# Reading a minibinder interface on a plant mobile domain, one mutation at a time

A leucine on a target loop, met by both helices of the binder, is the landmark of this site. The target is an aminotransferase-like plant mobile domain-containing protein, and the binder is a 64-residue minibinder. All structures and binding effects here are computed, not measured.

Target sequence: MNIFYLDKDPKTCAEMHLDKHVVKMIIEYGQLMSTAHRLLDGQMYIDKTANGRSIKRWRVGDDLEDILMKASHINHPSAIWTRANRQNYIWLYRMWAYLCKEYTYRYGKIHSVETRLYQALYLPPLNIVDGQFYPPTPAMPDDCKIQNNSLASYHKYYIEHKKHFAKWTKRDVPLWFTEGLNTHNANL

Starting binder: SRAALLREVARLNQQMRTAQSKFIGYLRDQKIDPGEVDPKKLAAYYAYVDKLRAQRAVVRRKLQ

A model of the two together, with the target as the first chain:
């Protein structure tokens, strides 16, 4: 579960997502923002899984209860980042909204998660604190983590770990990916 | 007094929910995409919500 910080501009960032990530990350970014709403504005209670194990859940108001995804991965760095402050959440929502448009552009249909969550996630949670935006916390394997540089870390992650299935339908391959792949191959 | 303070927290919580619902309703009725929200209107909304949150914090301190 990563926030693929491929560019500081949310629209450009969404357009740079490889095809499989356009599909997958609409769900996962929706999960991150749903989790932010439940943790900050909801009420915690103990529930049971189908197997009878205890699990924490967060109940929200009736208008959102069946719309928001259930909270999950609450201690993951990406989940913490998403709810850390208002500007982080707003940036992720904008990028996610552009990613939903990107899915429709590349695949000619509307993602079901967009239909479910587009309006419900419009505004940050009421109880999110104000704060200054900072780049998404790197959550990829340590070999790709470049100190104090989320952007370079996620570019490296794409180049070194995603090259085998990286495709951009109806989009040019990002220049940093082509050049980074050439550099990576020269160093093998 | 404690009961009155608890009712005031509930009232402030409801005011914040009403403000959010009204702002979402405005955006929907005007067909404004989230990326196209006027920054001044968004800042005004947050200023109001943050004022209510500050009032709630004062009341909650009296309950401790």
């Amino acid at each position: 579960m990563n926030i693929f910080y491929l560019d500081k501009d949310p629209k450009t960032c969404a357009e740079m997502h490889l095809d499989k990530h356009v599909v997958k990350m609409i769900i996962e970014y929706g999960q991150l923002m749903s989790t932010a709403h439940r943790l900050l504005d909801g009420q915690m209670y103990i529930d049971k899984t189908a197997n009878g194990r205890s699990i924490k859940r967060w109940r929200v108001g009736d208008d959102l209860e069946d719309i928001l995804m259930k909270a999950s991965h609450i201690n993951h760095p990406s989940a913490i980042w998403t709810r850390a402050n208002r500007q982080n959440y707003i940036w992720l929502y904008r990028m996610w909204a552009y990613l939903c448009k990107e899915y429709t552009y590349r695949y000619g249909k509307i993602h079901s998660v967009e239909t479910r969550l587009y309006q419900a996630l419009y505004l940050p949670p009421l109880n999110i604190v104000d704060g200054q935006f900072y780049p998404p916390t790197p959550a990829m394997p340590d070999d790709c983590k470049i100190q104090n540089n989320s952007l370079a870390s996620y570019h490296k992650y794409y180049i070194e770990h995603k090259k085998h299935f990286a495709k951009w339908t109806k989009r040019d391959v990002p220049l940093w990916f082509t050049e980074g792949l050439n550099t990576h191959n020269a160093n093998l | 007094s404690r009961a009155a303070l608890l009712r005031e927290v509930a009232r402030l919580n409801q005011q914040m929910r009403t403000a959010q619902s009204k702002f979402i309703g405005y955006l929907r009725d005007q067909k404004i995409d989230p990326g196209e929200v006027d920054p001044k209107k968004l800042a005004a909304y947050y200023a109001y919500v943050d004022k209510l949150r500050a009032q709630r914090a004062v009341v909650r301190r009296k309950l401790q």

That leucine is target L123, which lies against binder F23, I24 and Y45. Each round mutates the parent, meaning the best binder so far.

## Round 1: R56H

The R56H variant is predicted to bind the target worse. On binder helix 2, R56 hydrogen-bonds to target N127, whereas histidine only grazes it, probably for lack of reach. The salt bridge from binder D33 to target K101 also goes. R56 stays.

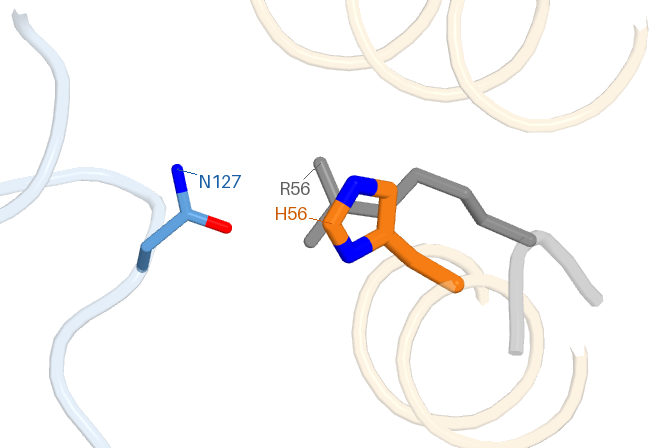
R56H beside target N127, with the old side chain gray, the new one orange and the target blue. Throughout, dashed lines are the polar contacts of just the one model drawn; the text follows the consensus of the predictions, so the two can differ.

## Round 2: P34I

Once P34I is introduced, the modelled binding is neither tighter nor weaker. This binder loop proline rests against target Y93, Y118 and Y122, while isoleucine meets target Y93, R94, A97 and Y98. One packing arrangement seems to substitute for another, and the parent keeps proline.

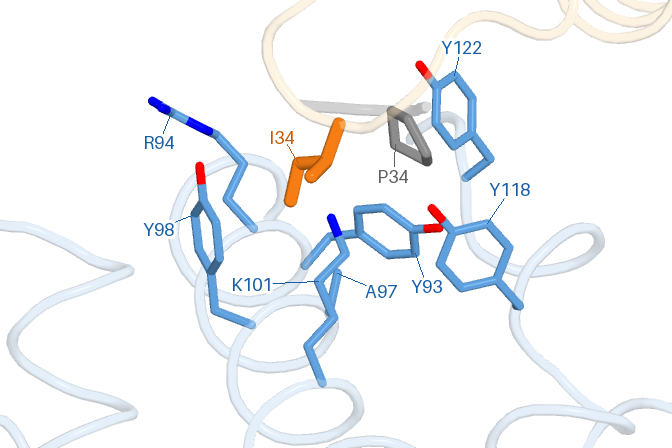
P34I among target Y93, R94, A97, Y98, Y118 and Y122.

## Round 3: D50I

In the D50I variant, predicted binding is weaker than in the parent. D50 on binder helix 2 forms a salt bridge with target R86. Isoleucine hardly meets that arginine and cannot balance its charge, which likely explains the loss. D50 stays.

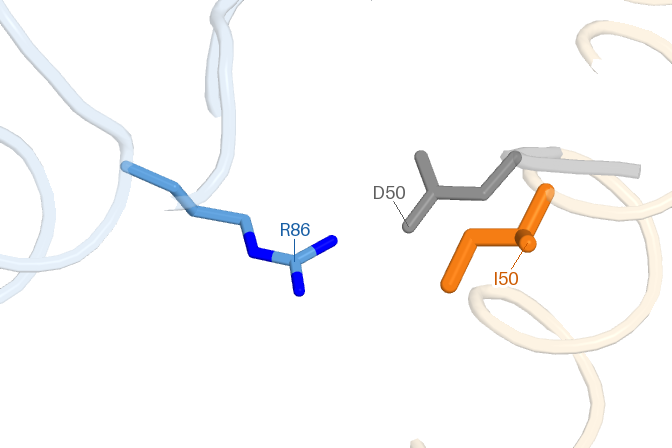
D50I next to target R86.

## Round 4: I32N and R56Q

I32N with R56Q gives what is expected to be a worse binder. The backbone hydrogen bond between binder loop residue I32 and target Y122 disappears, as does the bond from binder R56 to target N127. Neither replacement finds a lasting partner. Their effects cannot be separated, and both are dropped.

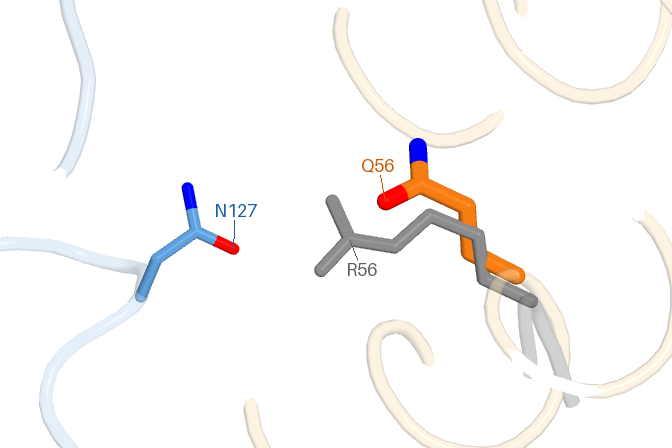
R56Q near target N127.

## Round 5: Y45I and D50E

Consider Y45I with D50E: computed affinity is about level with the parent's. These helix 2 positions give up packing on target L123 and the salt bridge to target R86. The binder shifts, however, and its R17, Q20 and I24 find target L126, L123 and Q119, respectively, which may compensate. The parent is unchanged.

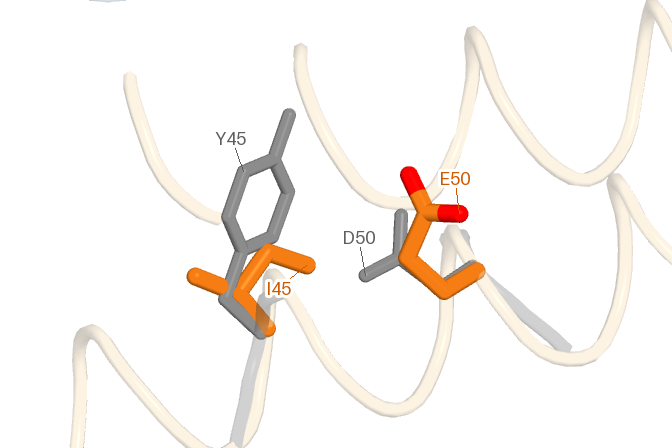
D50E and Y45I, with the old binder laid onto the new pose and no target residue close enough to draw.

## Round 6: Q20W and Y46K

With Q20W and Y46K, predicted binding is greatly diminished. In the parent, Q20 on helix 1 touches target L126, and Y46 on helix 2 lies across target R86, I90 and P124. The variant cannot be placed reliably, so crowding by tryptophan or repulsion between lysine and target R86 are only guesses. Neither is kept.

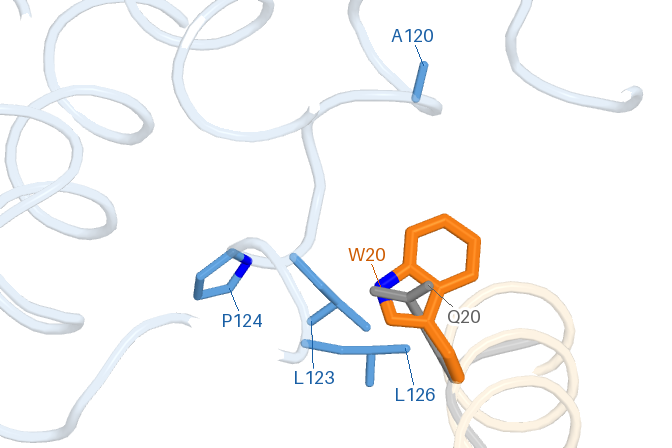
Q20W laid onto the parent's pose, near target A120, L123, P124 and L126.

## Round 7: I24V

The I24V variant is predicted to bind about equally well. Either side chain on binder helix 1 rests on target L123, so isoleucine's extra carbon appears dispensable. The parent retains I24.

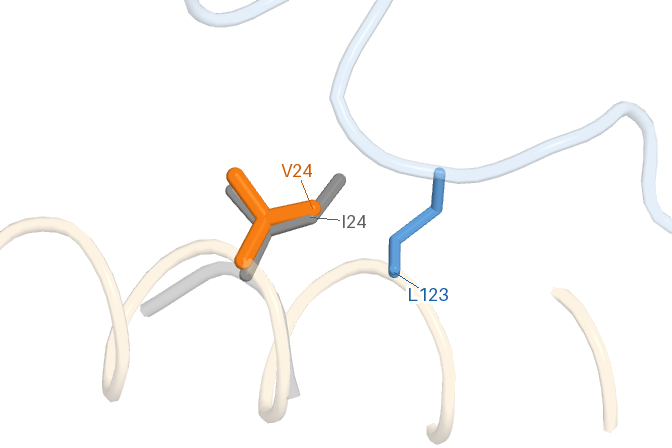
I24V against target L123.

## Round 8: Q20R

Once Q20R is introduced, the design becomes a tighter binder in the model. Glutamine simply leans on target L126. Arginine keeps that contact, adds target L64 and L123, and forms salt bridges with target D41 and D62. It seems well suited here because its long stem can lie along leucines while its charged tip reaches the acids.

Nearby, binder R17, S21 and I24 pick up target D62, D63 and Y122, respectively, although binder I32 loses its backbone hydrogen bond. This variant becomes the parent.

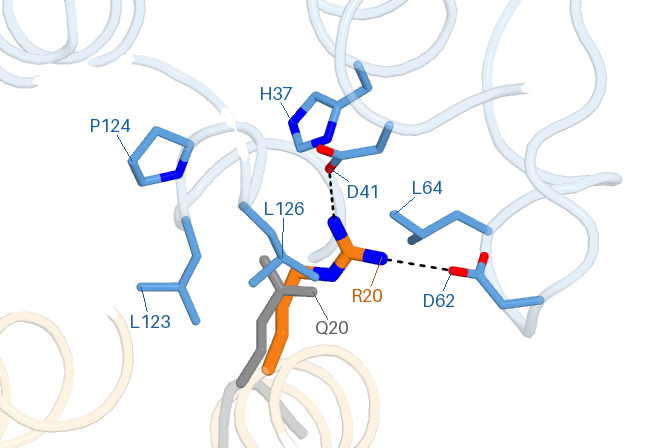
Q20R among target D41, D62, L64, L123 and L126.

## Round 9: R20M and I24Y

With R20M and I24Y, computed binding is weaker than in the parent. Methionine still covers target L123 and L126 but loses target L64 and the salt bridges. Tyrosine extends the packing at binder position 24 to target Q119 and A120 and hydrogen-bonds to the target backbone. Those additions apparently do not make up for the lost charge pairing, and both mutations are dropped.

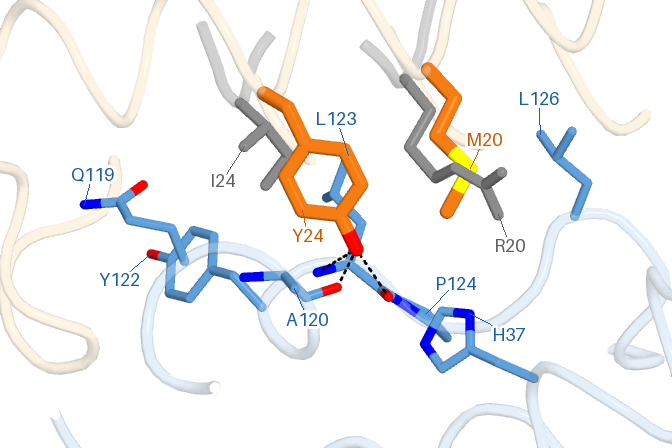
R20M and I24Y with target Q119, A120, Y122, L123 and L126.

## Round 10: R20K and L27F

R20K with L27F makes a worse binder, by prediction. Lysine touches target L123 and L126 but, despite its charge, forms none of arginine's salt bridges, perhaps because it is shorter. On the same helix, phenylalanine only brushes target Y122, where leucine packed. Either could be responsible, and neither is kept.

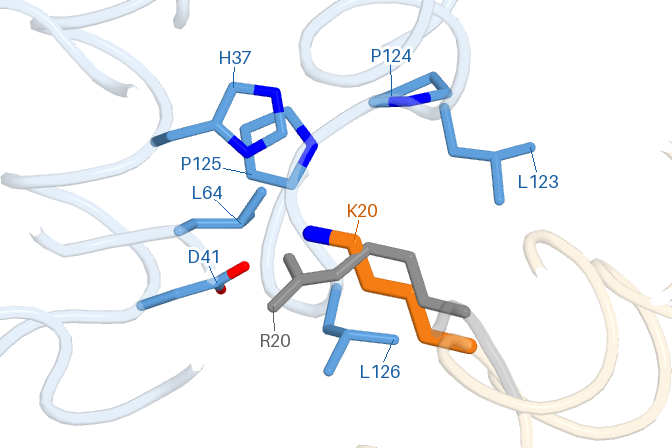
R20K near target D41, L64, L123 and L126.

## Round 11: R20Q and R53K

Take R20Q with R53K: relative to the parent, predicted affinity is lowered. Glutamine trades the salt bridges for a hydrogen bond to the backbone of target P124. On binder helix 2, lysine keeps arginine's bond to the backbone of target I128. Since R20Q reverses round 8, it is the likelier cause. The parent stands.

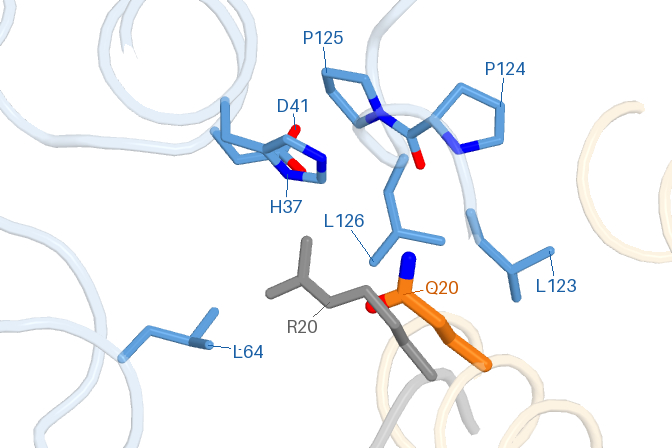
R20Q near target D41, L64, L123, P124 and L126.

## Round 12: A4E

In mutant A4E, modelled binding is preserved. Neither alanine nor glutamate engages the target from this spot early in binder helix 1, which fits a neutral result. A4 stays.

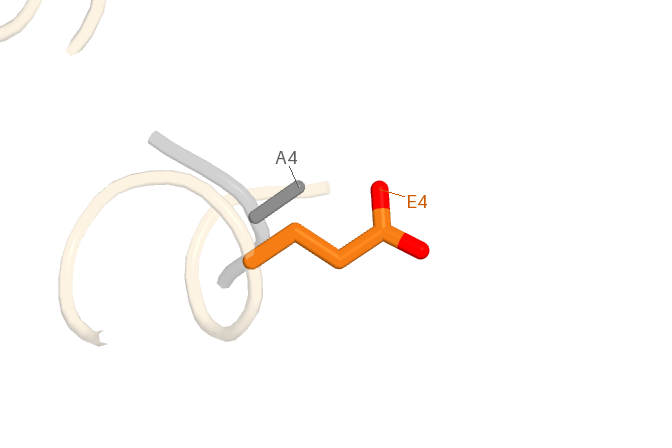
A4E, with no target residue close enough to draw.

## Round 13: S21D and R53N

The variant with S21D and R53N is predicted to bind worse. Binder S21 hydrogen-bonds to target D63, whereas aspartate puts one negative charge beside another. Asparagine at binder position 53 loses target N127 and I128 and bonds to the backbone of target L126 instead. Both changes could plausibly hurt, and both are discarded.

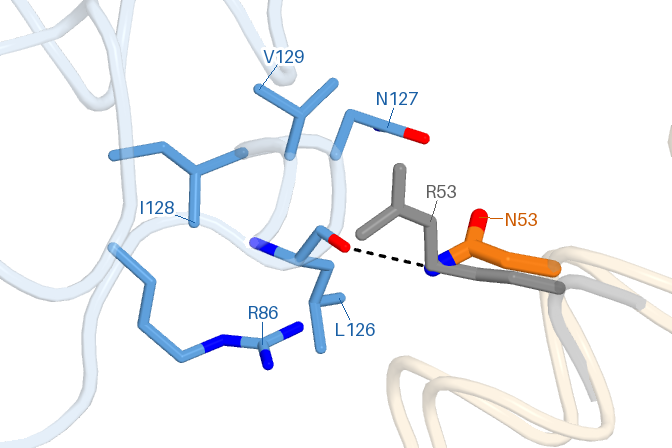
R53N with target R86, L126, N127, I128 and V129.

## Round 14: M16F

Once M16F is introduced, the binder is expected to be far weaker. Both side chains reach target L126 from helix 1, so that contact alone does not explain the drop. Binder R17, S21 and I24 lose the contacts gained in round 8, suggesting that the rigid ring disturbs how the helix sits. M16 stays.

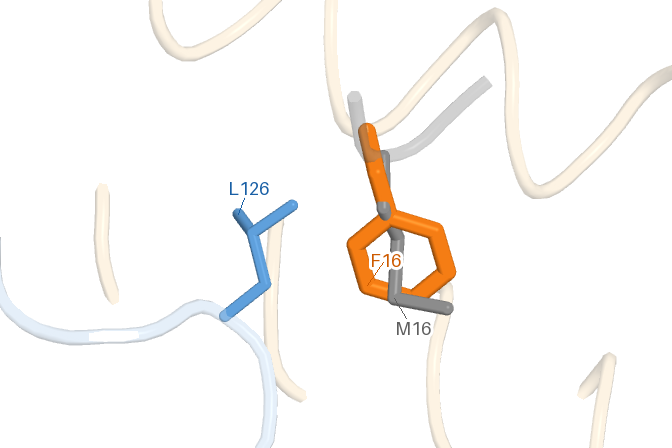
M16F against target L126.

## Round 15: R53K

In the R53K variant, predicted binding is about as strong as in the parent. Lysine stops packing on target N127 but keeps the bond to the backbone of target I128 and adds one to that of target L126. Both side chains sit near the like charge of target R86. This result points to R20Q as the problem in round 11. R53 stays.

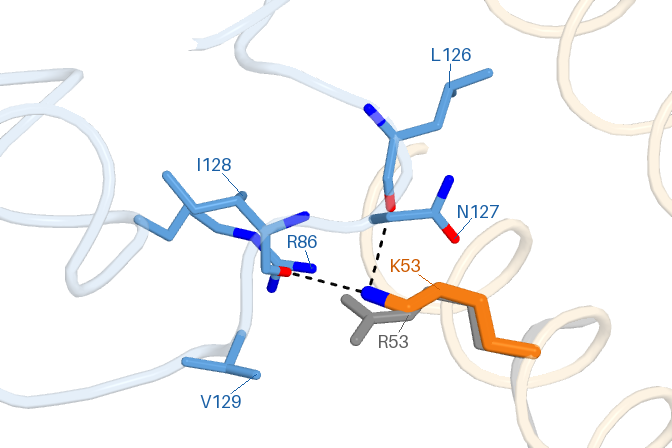
R53K with target R86, L126, N127, I128 and V129.

## Round 16: L27V and K31R

L27V with K31R yields a better binder, by prediction. Valine packs against target Y122 as leucine did, and binder loop position 31 has no stable partner before or after. Binder P34 gains target A97, while binder S21 and I24 let go of target D63 and Y122. These contacts do not clearly explain the gain, and neither mutation can be credited alone. Both enter the parent.

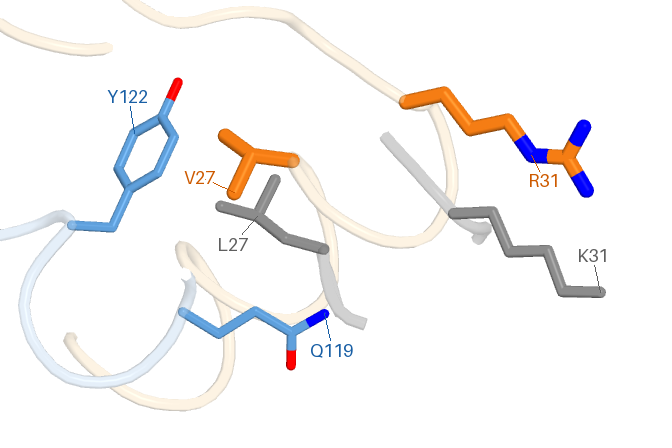
L27V and K31R with target Q119 and Y122.

## Round 17: L42Y and R53F

Consider L42Y with R53F: computed affinity falls far below the parent's. On binder helix 2, tyrosine turns a glancing contact with target L123 into packing and bonds to the backbone of target Y122. Phenylalanine lies on target N127 and V129, but its ring cannot keep the hydrogen bond to target I128. Binder R20 also loses its bridge to target D62, and binder D50 ends up near the like-charged target D130. The polar costs may outweigh the added packing, and the pair is dropped.

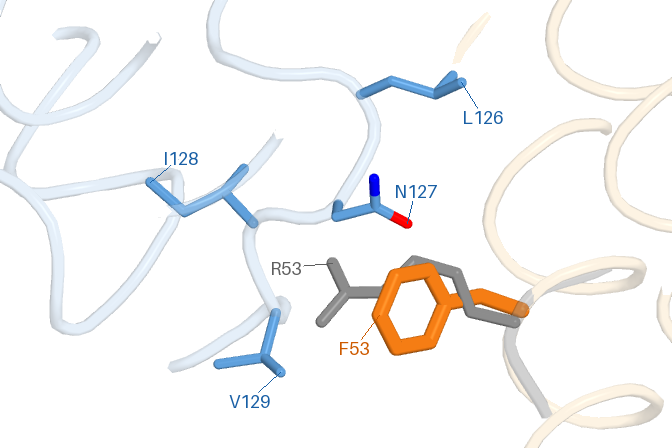
R53F near target L126, N127, I128 and V129, with the old binder laid onto the new pose.

## Round 18: Y45F and D50Y

With Y45F and D50Y, predicted binding is diminished. Phenylalanine keeps target L123 and adds target L126, while the new tyrosine replaces the salt bridge to target R86 with a hydrogen bond. Binder P34 and Y46 lose target A97 and I90. The missing charge recalls round 3, though D50Y is not tested alone. Neither is kept.

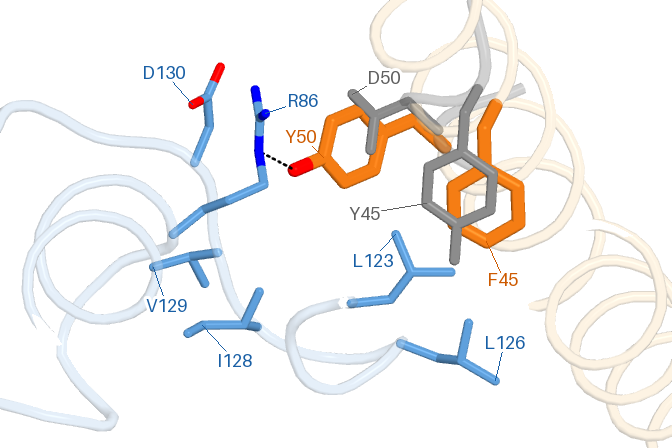
D50Y and Y45F with target R86, L123, L126 and D130.

## The resulting design

The best design is the round 16 variant, carrying Q20R, L27V and K31R. It is predicted to bind far better than the start, with a confidently modelled interface in which binder R20 now pairs with target D62 and D63.

Final binder: SRAALLREVARLNQQMRTARSKFIGYVRDQRIDPGEVDPKKLAAYYAYVDKLRAQRAVVRRKLQ

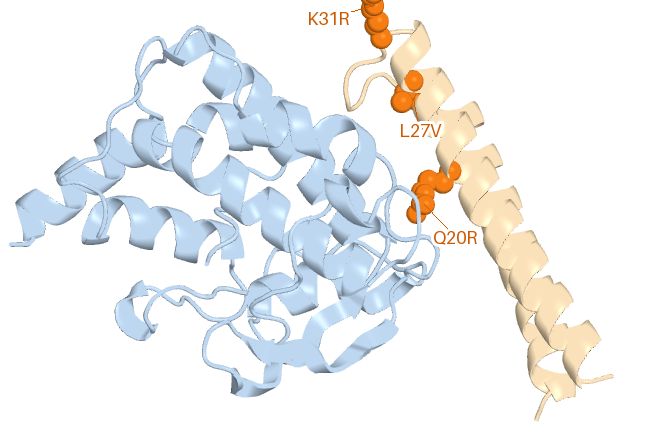
The final complex, with the target pale blue, the binder pale orange and the side chains that differ from the start as orange spheres.

## What this target wants

The predictions favor nonpolar packing around target Y122, L123 and L126, flanked by polar contacts. Binder M16, F23, I24, V27 and Y45 supply that packing, with P34 and Y46 covering neighboring target helices and D33 pairing with target K101. The clearest preference is arginine at binder position 20, spanning the target's leucines and acidic patch.

On helix 2, the models favor D50 facing target R86, although a shifted pose manages without that bridge. They also favor arginine or lysine at 53 to bond with the backbone of target I128, and R56 to reach target N127. Binder positions 4, 24 and 34 tolerate the single mutations tried.

The predictions argue against phenylalanine at 16 and isoleucine at 50. With less certainty, because the mutations come in pairs, they also disfavor an acid at 21, a short or aromatic residue at 53, and tryptophan at 20 combined with lysine at 46. Extra aromatic packing does not pay off in these models when it comes with the loss of a salt bridge.